# Side-chain replacements in a nanobody against flavin reductase

The starting design was a 124-residue nanobody (VHH) that could not be placed with confidence on its target, flavin reductase.

Target sequence: MPHTEGRARKSTHSPLRPSWRCPVCGILWPCSTAKLRLLGEYREDRPGLLTYLATVQKQAEADLAALNPGVALPDLTPRFVGWAQTR

Starting nanobody: QVQLQESGGGLVQAGGSLRLSCTTSGRTFGVYELSWFRQAPGEEREFVGAIFLNTGITYYADSVKGRFTISRDNAKNTFYLQMNSLKTEDTAVYYCAAARFSSSDDDYGVSMYWGQGTQVTVSS

Every structure and binding outcome here came from computation, not experiment. Numbering runs sequentially along each chain rather than by an antibody scheme. Each design was built from, and compared with, the best one so far, called the incumbent.

## Design 1: Y32V

Y32V, in CDR1, gave a predicted gain and became the incumbent. The nanobody now took a definite pose, with its Val32 against target Val71. The compact hydrophobic side chain may have fitted where the tyrosine ring was too bulky.

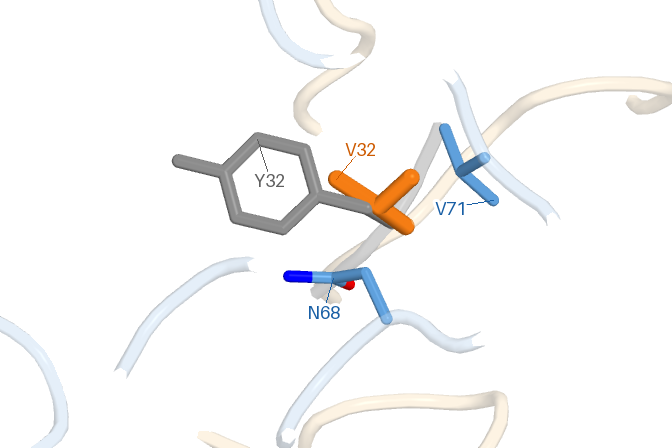
Y32V beside target Asn68 and Val71, with the old side chain gray, the new one orange and target residues blue. Here and below, any dashes link polar atoms that lie close in one sampled model; the description keeps to bonds found in a majority of the models.

## Design 2: V32L

With V32L, the nanobody was predicted to bind much more weakly. Valine had rested on target Val71, whereas the leucine variant had no reliable pose, perhaps because its longer side chain crowded the site.

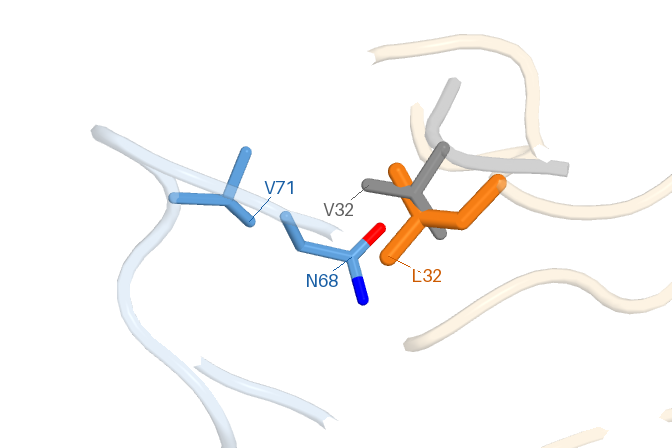
V32L beside target Asn68 and Val71.

## Design 3: V32A

V32A brought a predicted loss. The pose was again uncertain, and alanine may have been too short to reach target Val71. With both larger and smaller residues faring worse, Val32 stayed.

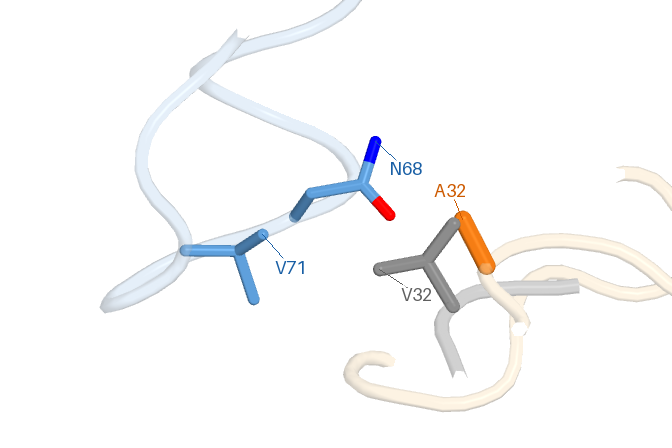
V32A beside target Asn68 and Val71.

## Design 4: Y59N and G109S

Pairing Y59N in CDR2 with G109S in CDR3 produced a large predicted loss. Binder Tyr59 had lain against target Leu16, Ser19 and Arg21, hydrogen-bonding to the arginine, while binder Gly109 had grazed target Pro74. No dependable pose remained, and the effects of the two replacements could not be separated.

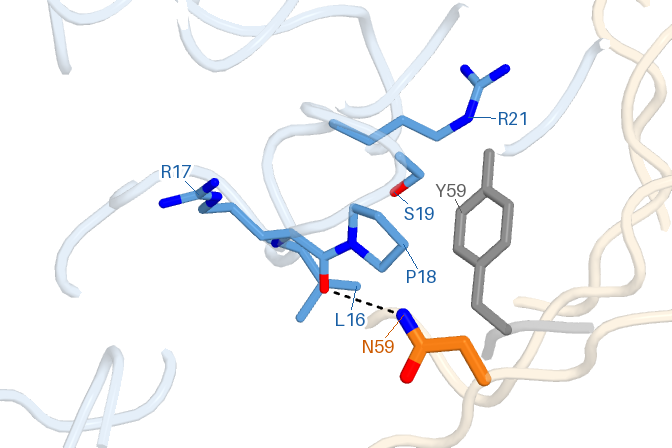
Y59N with the target stretch from Leu16 to Ser19, and Arg21.

## Design 5: E33W

Predicted binding fell sharply with E33W in CDR1. Binder Glu33 had formed a salt bridge with target Arg21. Tryptophan removed the negative charge and added bulk, either of which could explain why this variant found no clear pose.

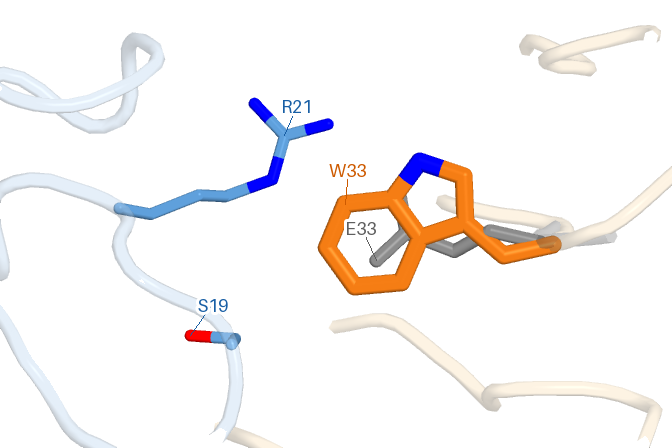
E33W laid onto the earlier design's pose, near target Ser19 and Arg21.

## Design 6: F101L

The CDR3 replacement F101L was predicted to bind far more weakly. Binder Phe101 had covered target Asn68, Val71, Leu73 and Pro74. With leucine the placement became uncertain, suggesting that the broad ring helped anchor the nanobody on this loop.

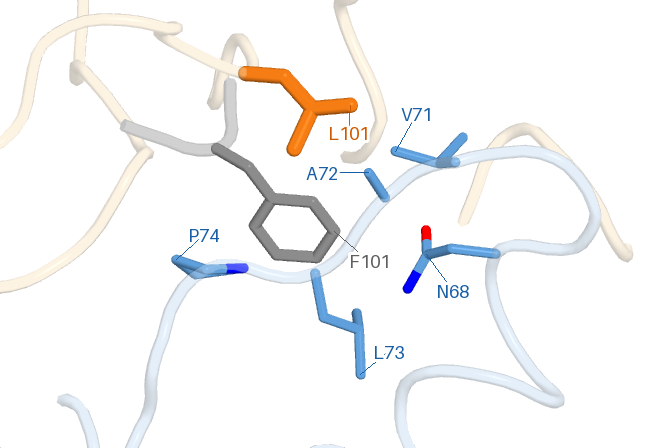
F101L laid onto the earlier design's pose, with target Asn68 and Val71 through Pro74.

## Design 7: N54K and M112E

Together, N54K in CDR2 and M112E in CDR3 produced a large predicted gain, and both joined Val32 in the incumbent. Binder Asn54 had contacted only target Pro69, but the longer lysine also lay along Asn68 and Val71. Binder Met112 had scarcely reached target Arg21, whereas glutamate formed a salt bridge with it, giving the arginine another acidic partner. Either the wider packing or the charge pairing may have helped, as neither replacement was tried alone.

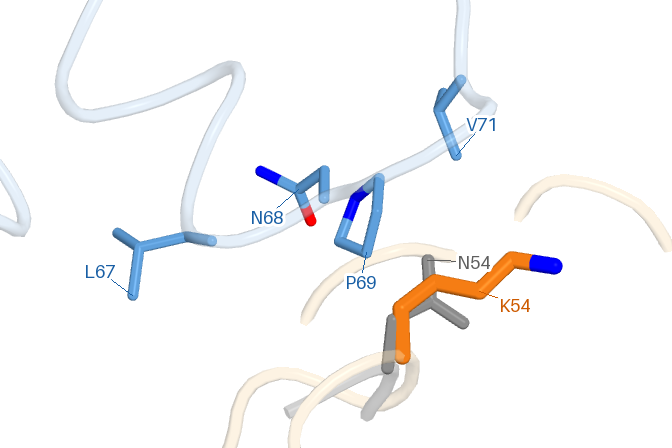
N54K beside target Leu67, Asn68, Pro69 and Val71.

## Design 8: F52Y and F101L

A large predicted loss followed when F52Y, in CDR2, was combined with F101L. Binder Tyr52 kept the phenylalanine's contacts with target Ser19 and Leu67, but binder Leu101 only skimmed target Val71, Ala72 and Pro74. Despite some new packing elsewhere, binder Tyr59 lost its hydrogen bond to target Arg21, and binder Asp107 lost its backbone hydrogen bond to target Arg79. Thinner coverage of the loop was a plausible cause, though the added hydroxyl may also have mattered.

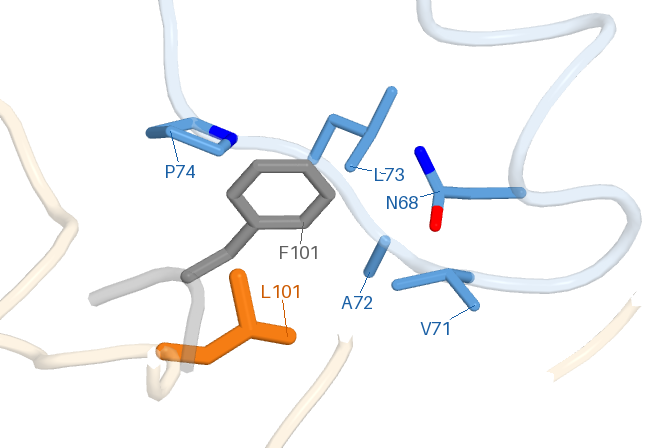
F101L with target Asn68 and Val71 through Pro74.

## Design 9: Y108R and G109E

The design carrying Y108R and G109E in CDR3 was predicted to bind more weakly. Binder Tyr108 had nestled against target Leu28, Pro30 and Arg79, hydrogen-bonding to Lys35 and the Pro30 backbone. In a shifted pose, the new arginine met target Asp75 instead, while binder Glu109 stayed at the fringe of target Pro74. Fresh framework contacts apparently did not compensate. A positive side chain may have been unwelcome in a site already lined by lysine and arginine.

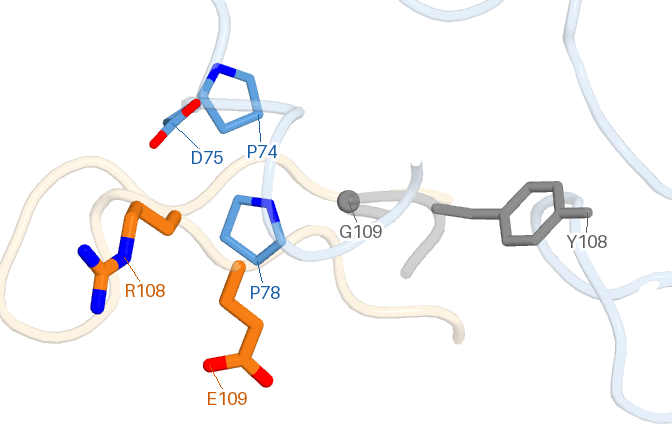
Y108R and G109E near target Pro74, Asp75 and Pro78, with the old binder laid onto the new pose.

## Design 10: S102D

S102D, in CDR3, left predicted binding essentially unchanged and was not kept. Serine had only brushed target Pro74, and aspartate made no lasting contact. The hydrogen bond from binder Tyr59 to target Arg21 also disappeared, hinting that it contributed little.

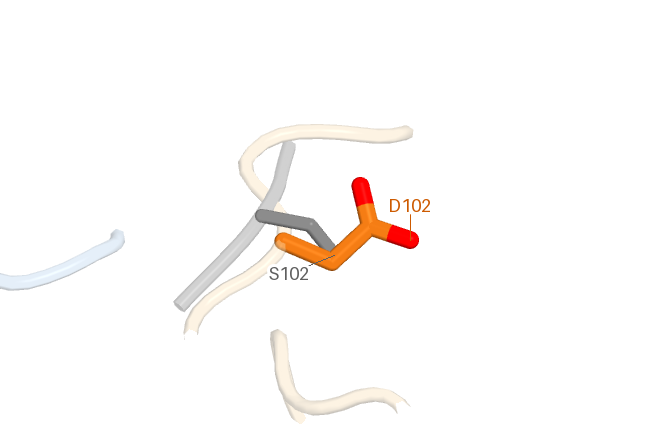
S102D, with no target residue close enough to be drawn.

## Design 11: F52I and E112Q

F52I with E112Q weakened predicted binding greatly. Binder Ile52 still met target Leu67 but no longer Ser19, and neutral binder Gln112 offered target Arg21 a hydrogen bond in place of a salt bridge. Lost packing and lost charge could both have contributed.

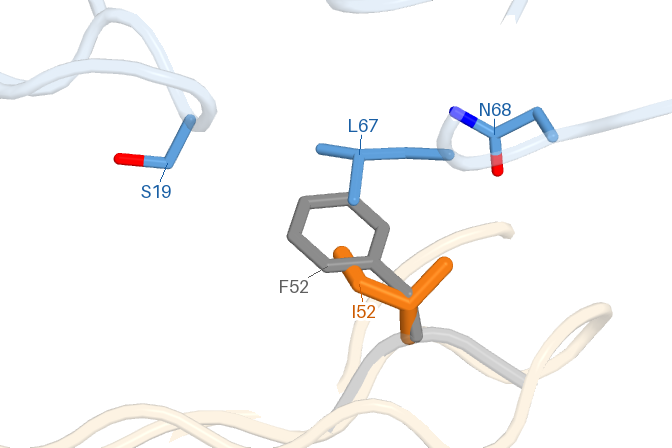
F52I beside target Ser19, Leu67 and Asn68.

## Design 12: F101G and Y108Q

Combining F101G and Y108Q caused a large predicted loss. The pair removed the aromatic rings that had covered the target's Val71 loop and its patch around Pro30. No credible pose remained, consistent with CDR3 having lost its main footholds.

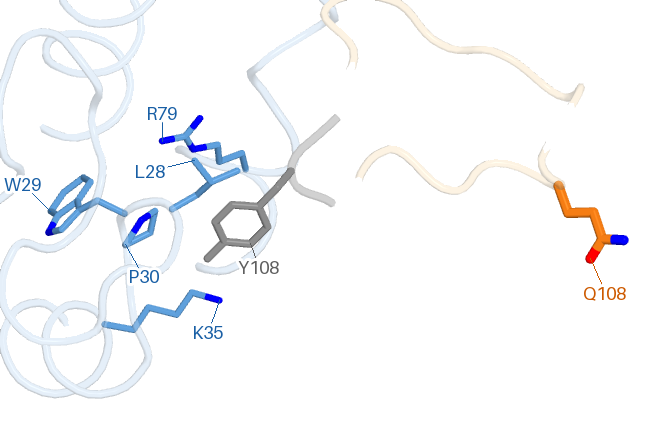
Y108Q laid onto the earlier design's pose, with target Leu28, Trp29, Pro30, Lys35 and Arg79.

## Design 13: Y108W

Y108W came out as a predicted loss. Tryptophan leaned on target Lys35 and Arg79 but gave up the tyrosine's hydrogen bonds and its packing against target Leu28 and Pro30. The backbone bond between binder Asp107 and target Arg79 went too. The site seemed to favor tyrosine's shape and hydroxyl over a larger ring.

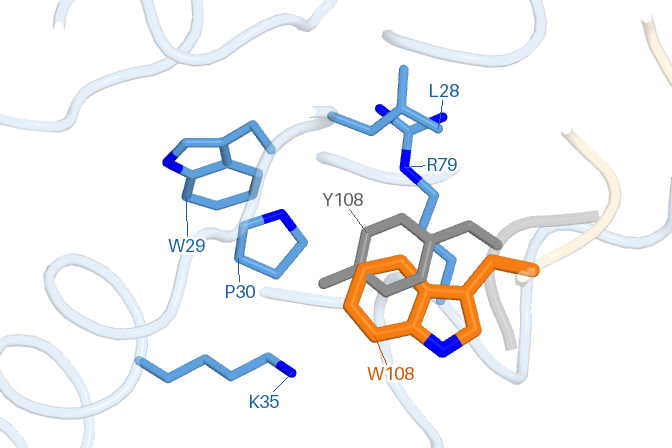
Y108W among target Leu28, Trp29, Pro30, Lys35 and Arg79.

## Design 14: F52L

With F52L alone, the nanobody was predicted to bind much more weakly. Binder Phe52 had spanned target Ser19 and Leu67, and the leucine variant could not be placed reliably. Hydrophobic character by itself was apparently not enough to link these two parts of the target.

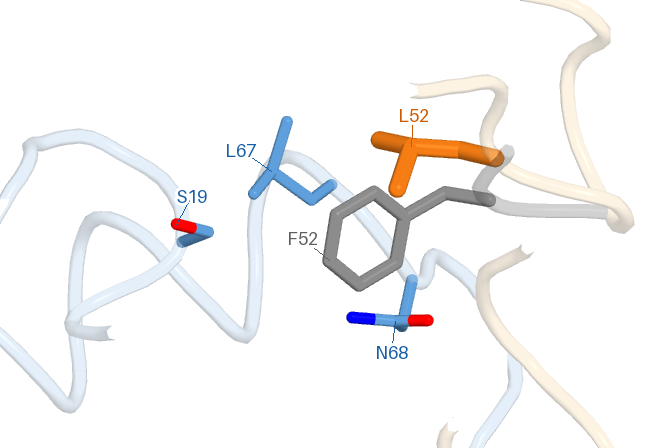
F52L beside target Ser19, Leu67 and Asn68.

## Design 15: F101L

Repeated alone on the incumbent carrying Lys54 and Glu112, F101L gave a predicted loss. A pose survived, but leucine made only glancing contact with target Val71 through Pro74 and none with Asn68. Binder Asp107 also lost its backbone bond to target Arg79. The penalty was milder than in design 6, perhaps because the improved interface held the nanobody in place.

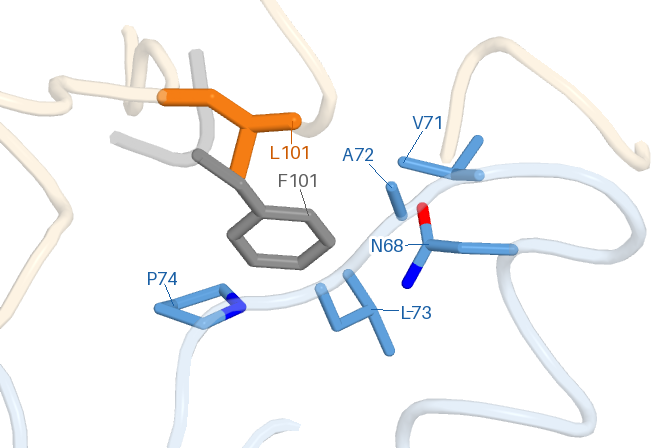
F101L beside target Asn68, Val71, Ala72, Leu73 and Pro74.

## Design 16: E33D and D107G

E33D and D107G together led to far weaker predicted binding. Binder Asp33 kept the charge but, being one carbon shorter, hardly reached target Arg21 and made no salt bridge. Binder Gly107 lost the aspartate's packing against target Pro78 and its backbone bond to Arg79, possibly because glycine loosened CDR3. Each replacement's share of the loss was unresolved.

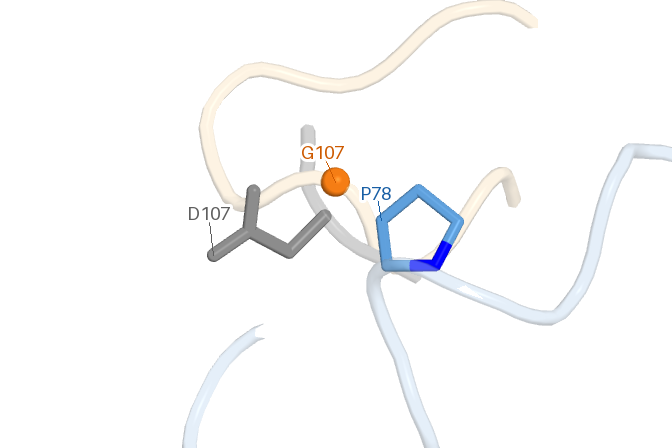
D107G beside target Pro78.

## Design 17: Y59N

On its own, Y59N was predicted to bind more tightly and became the incumbent. Asparagine gave up the tyrosine's contacts with target Arg21, sat against Leu16 and Pro18, and hydrogen-bonded to both the backbone and side chain of Ser19. In the binder framework, Phe37 gained contact with target Arg21, and Phe47 with target Leu16. The small amide probably suited the polar groups of this loop. The loss in design 4 may therefore have reflected G109S or the absence of Lys54 and Glu112.

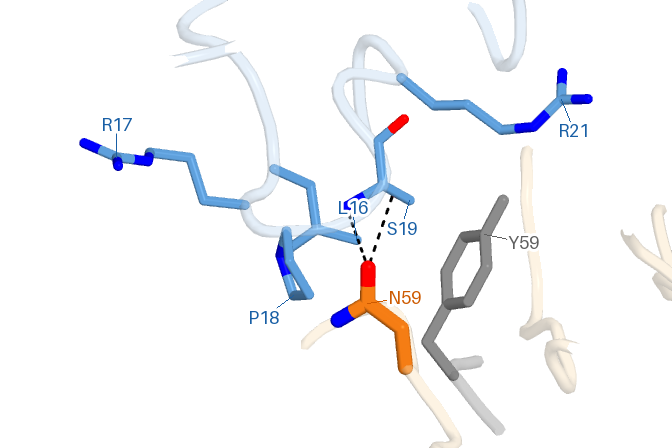
Y59N beside target Leu16, Arg17, Pro18, Ser19 and Arg21.

## Design 18: V110T

V110T, in CDR3, resulted in a predicted loss. Threonine contacted target Leu28 as valine had, but binder Tyr108 lost its hold on Leu28 and its bond to the target Pro30 backbone, while gaining target Pro78. Binder Val32 also came away from target Val71. A hydroxyl in this nonpolar contact may have disturbed the surrounding fit.

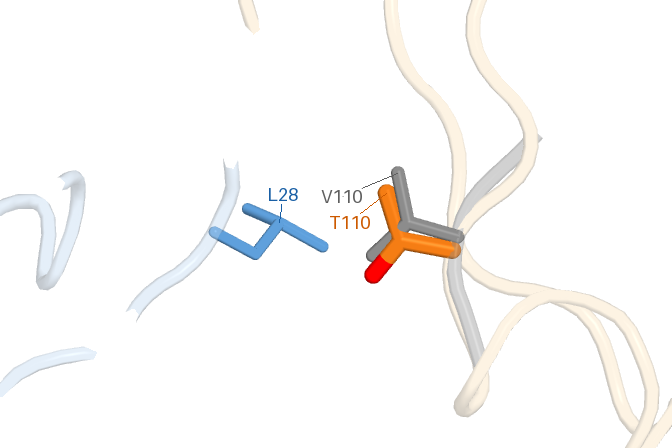
V110T beside target Leu28.

## The final design

The best design overall was design 17, which carried Y32V, N54K, Y59N and M112E. It had a confidently modelled interface and was predicted to bind far more tightly than the start.

Final sequence: QVQLQESGGGLVQAGGSLRLSCTTSGRTFGVVELSWFRQAPGEEREFVGAIFLKTGITNYADSVKGRFTISRDNAKNTFYLQMNSLKTEDTAVYYCAAARFSSSDDDYGVSEYWGQGTQVTVSS

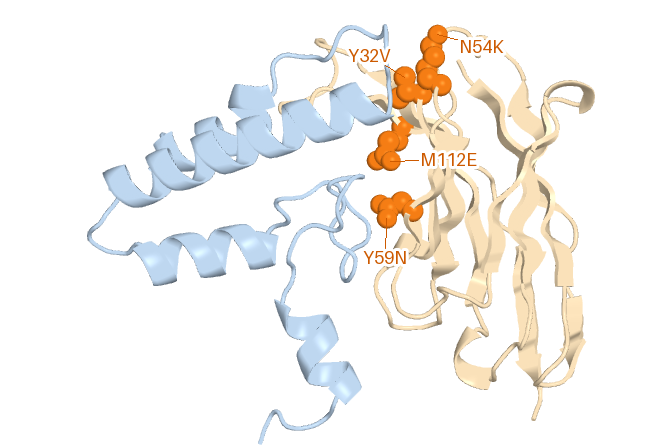
The whole final complex, with the target pale blue, the binder pale orange and the side chains that differ from the start as orange spheres.

## What this target wants from a binder

The predictions favored glutamates at binder positions 33 and 112, with the charge and reach to pair with target Arg21, against which framework Phe37 and Phe47 also packed. Nearby, they preferred asparagine at binder position 59, hydrogen-bonded to target Ser19.

Aromatic side chains appeared to carry much of the rest: binder Phe52 across target Ser19 and Leu67, binder Phe101 on the target loop from Asn68 to Pro74, and binder Tyr108 among target Leu28, Pro30, Lys35 and Arg79. Valines were favored at binder positions 32 and 110, facing target Val71 and Leu28 respectively. Binder Lys54, introduced only together with Glu112, lay against target Pro69 and Val71, while binder Thr55 and Ile57, never varied, contacted target Leu67.

The predictions argued against leucine at binder positions 52 or 101, tryptophan at 33 or 108, a larger or smaller residue at 32, and threonine at 110. Shortening Glu33 or neutralizing Glu112 also looked unfavorable, although each was tested only alongside another replacement.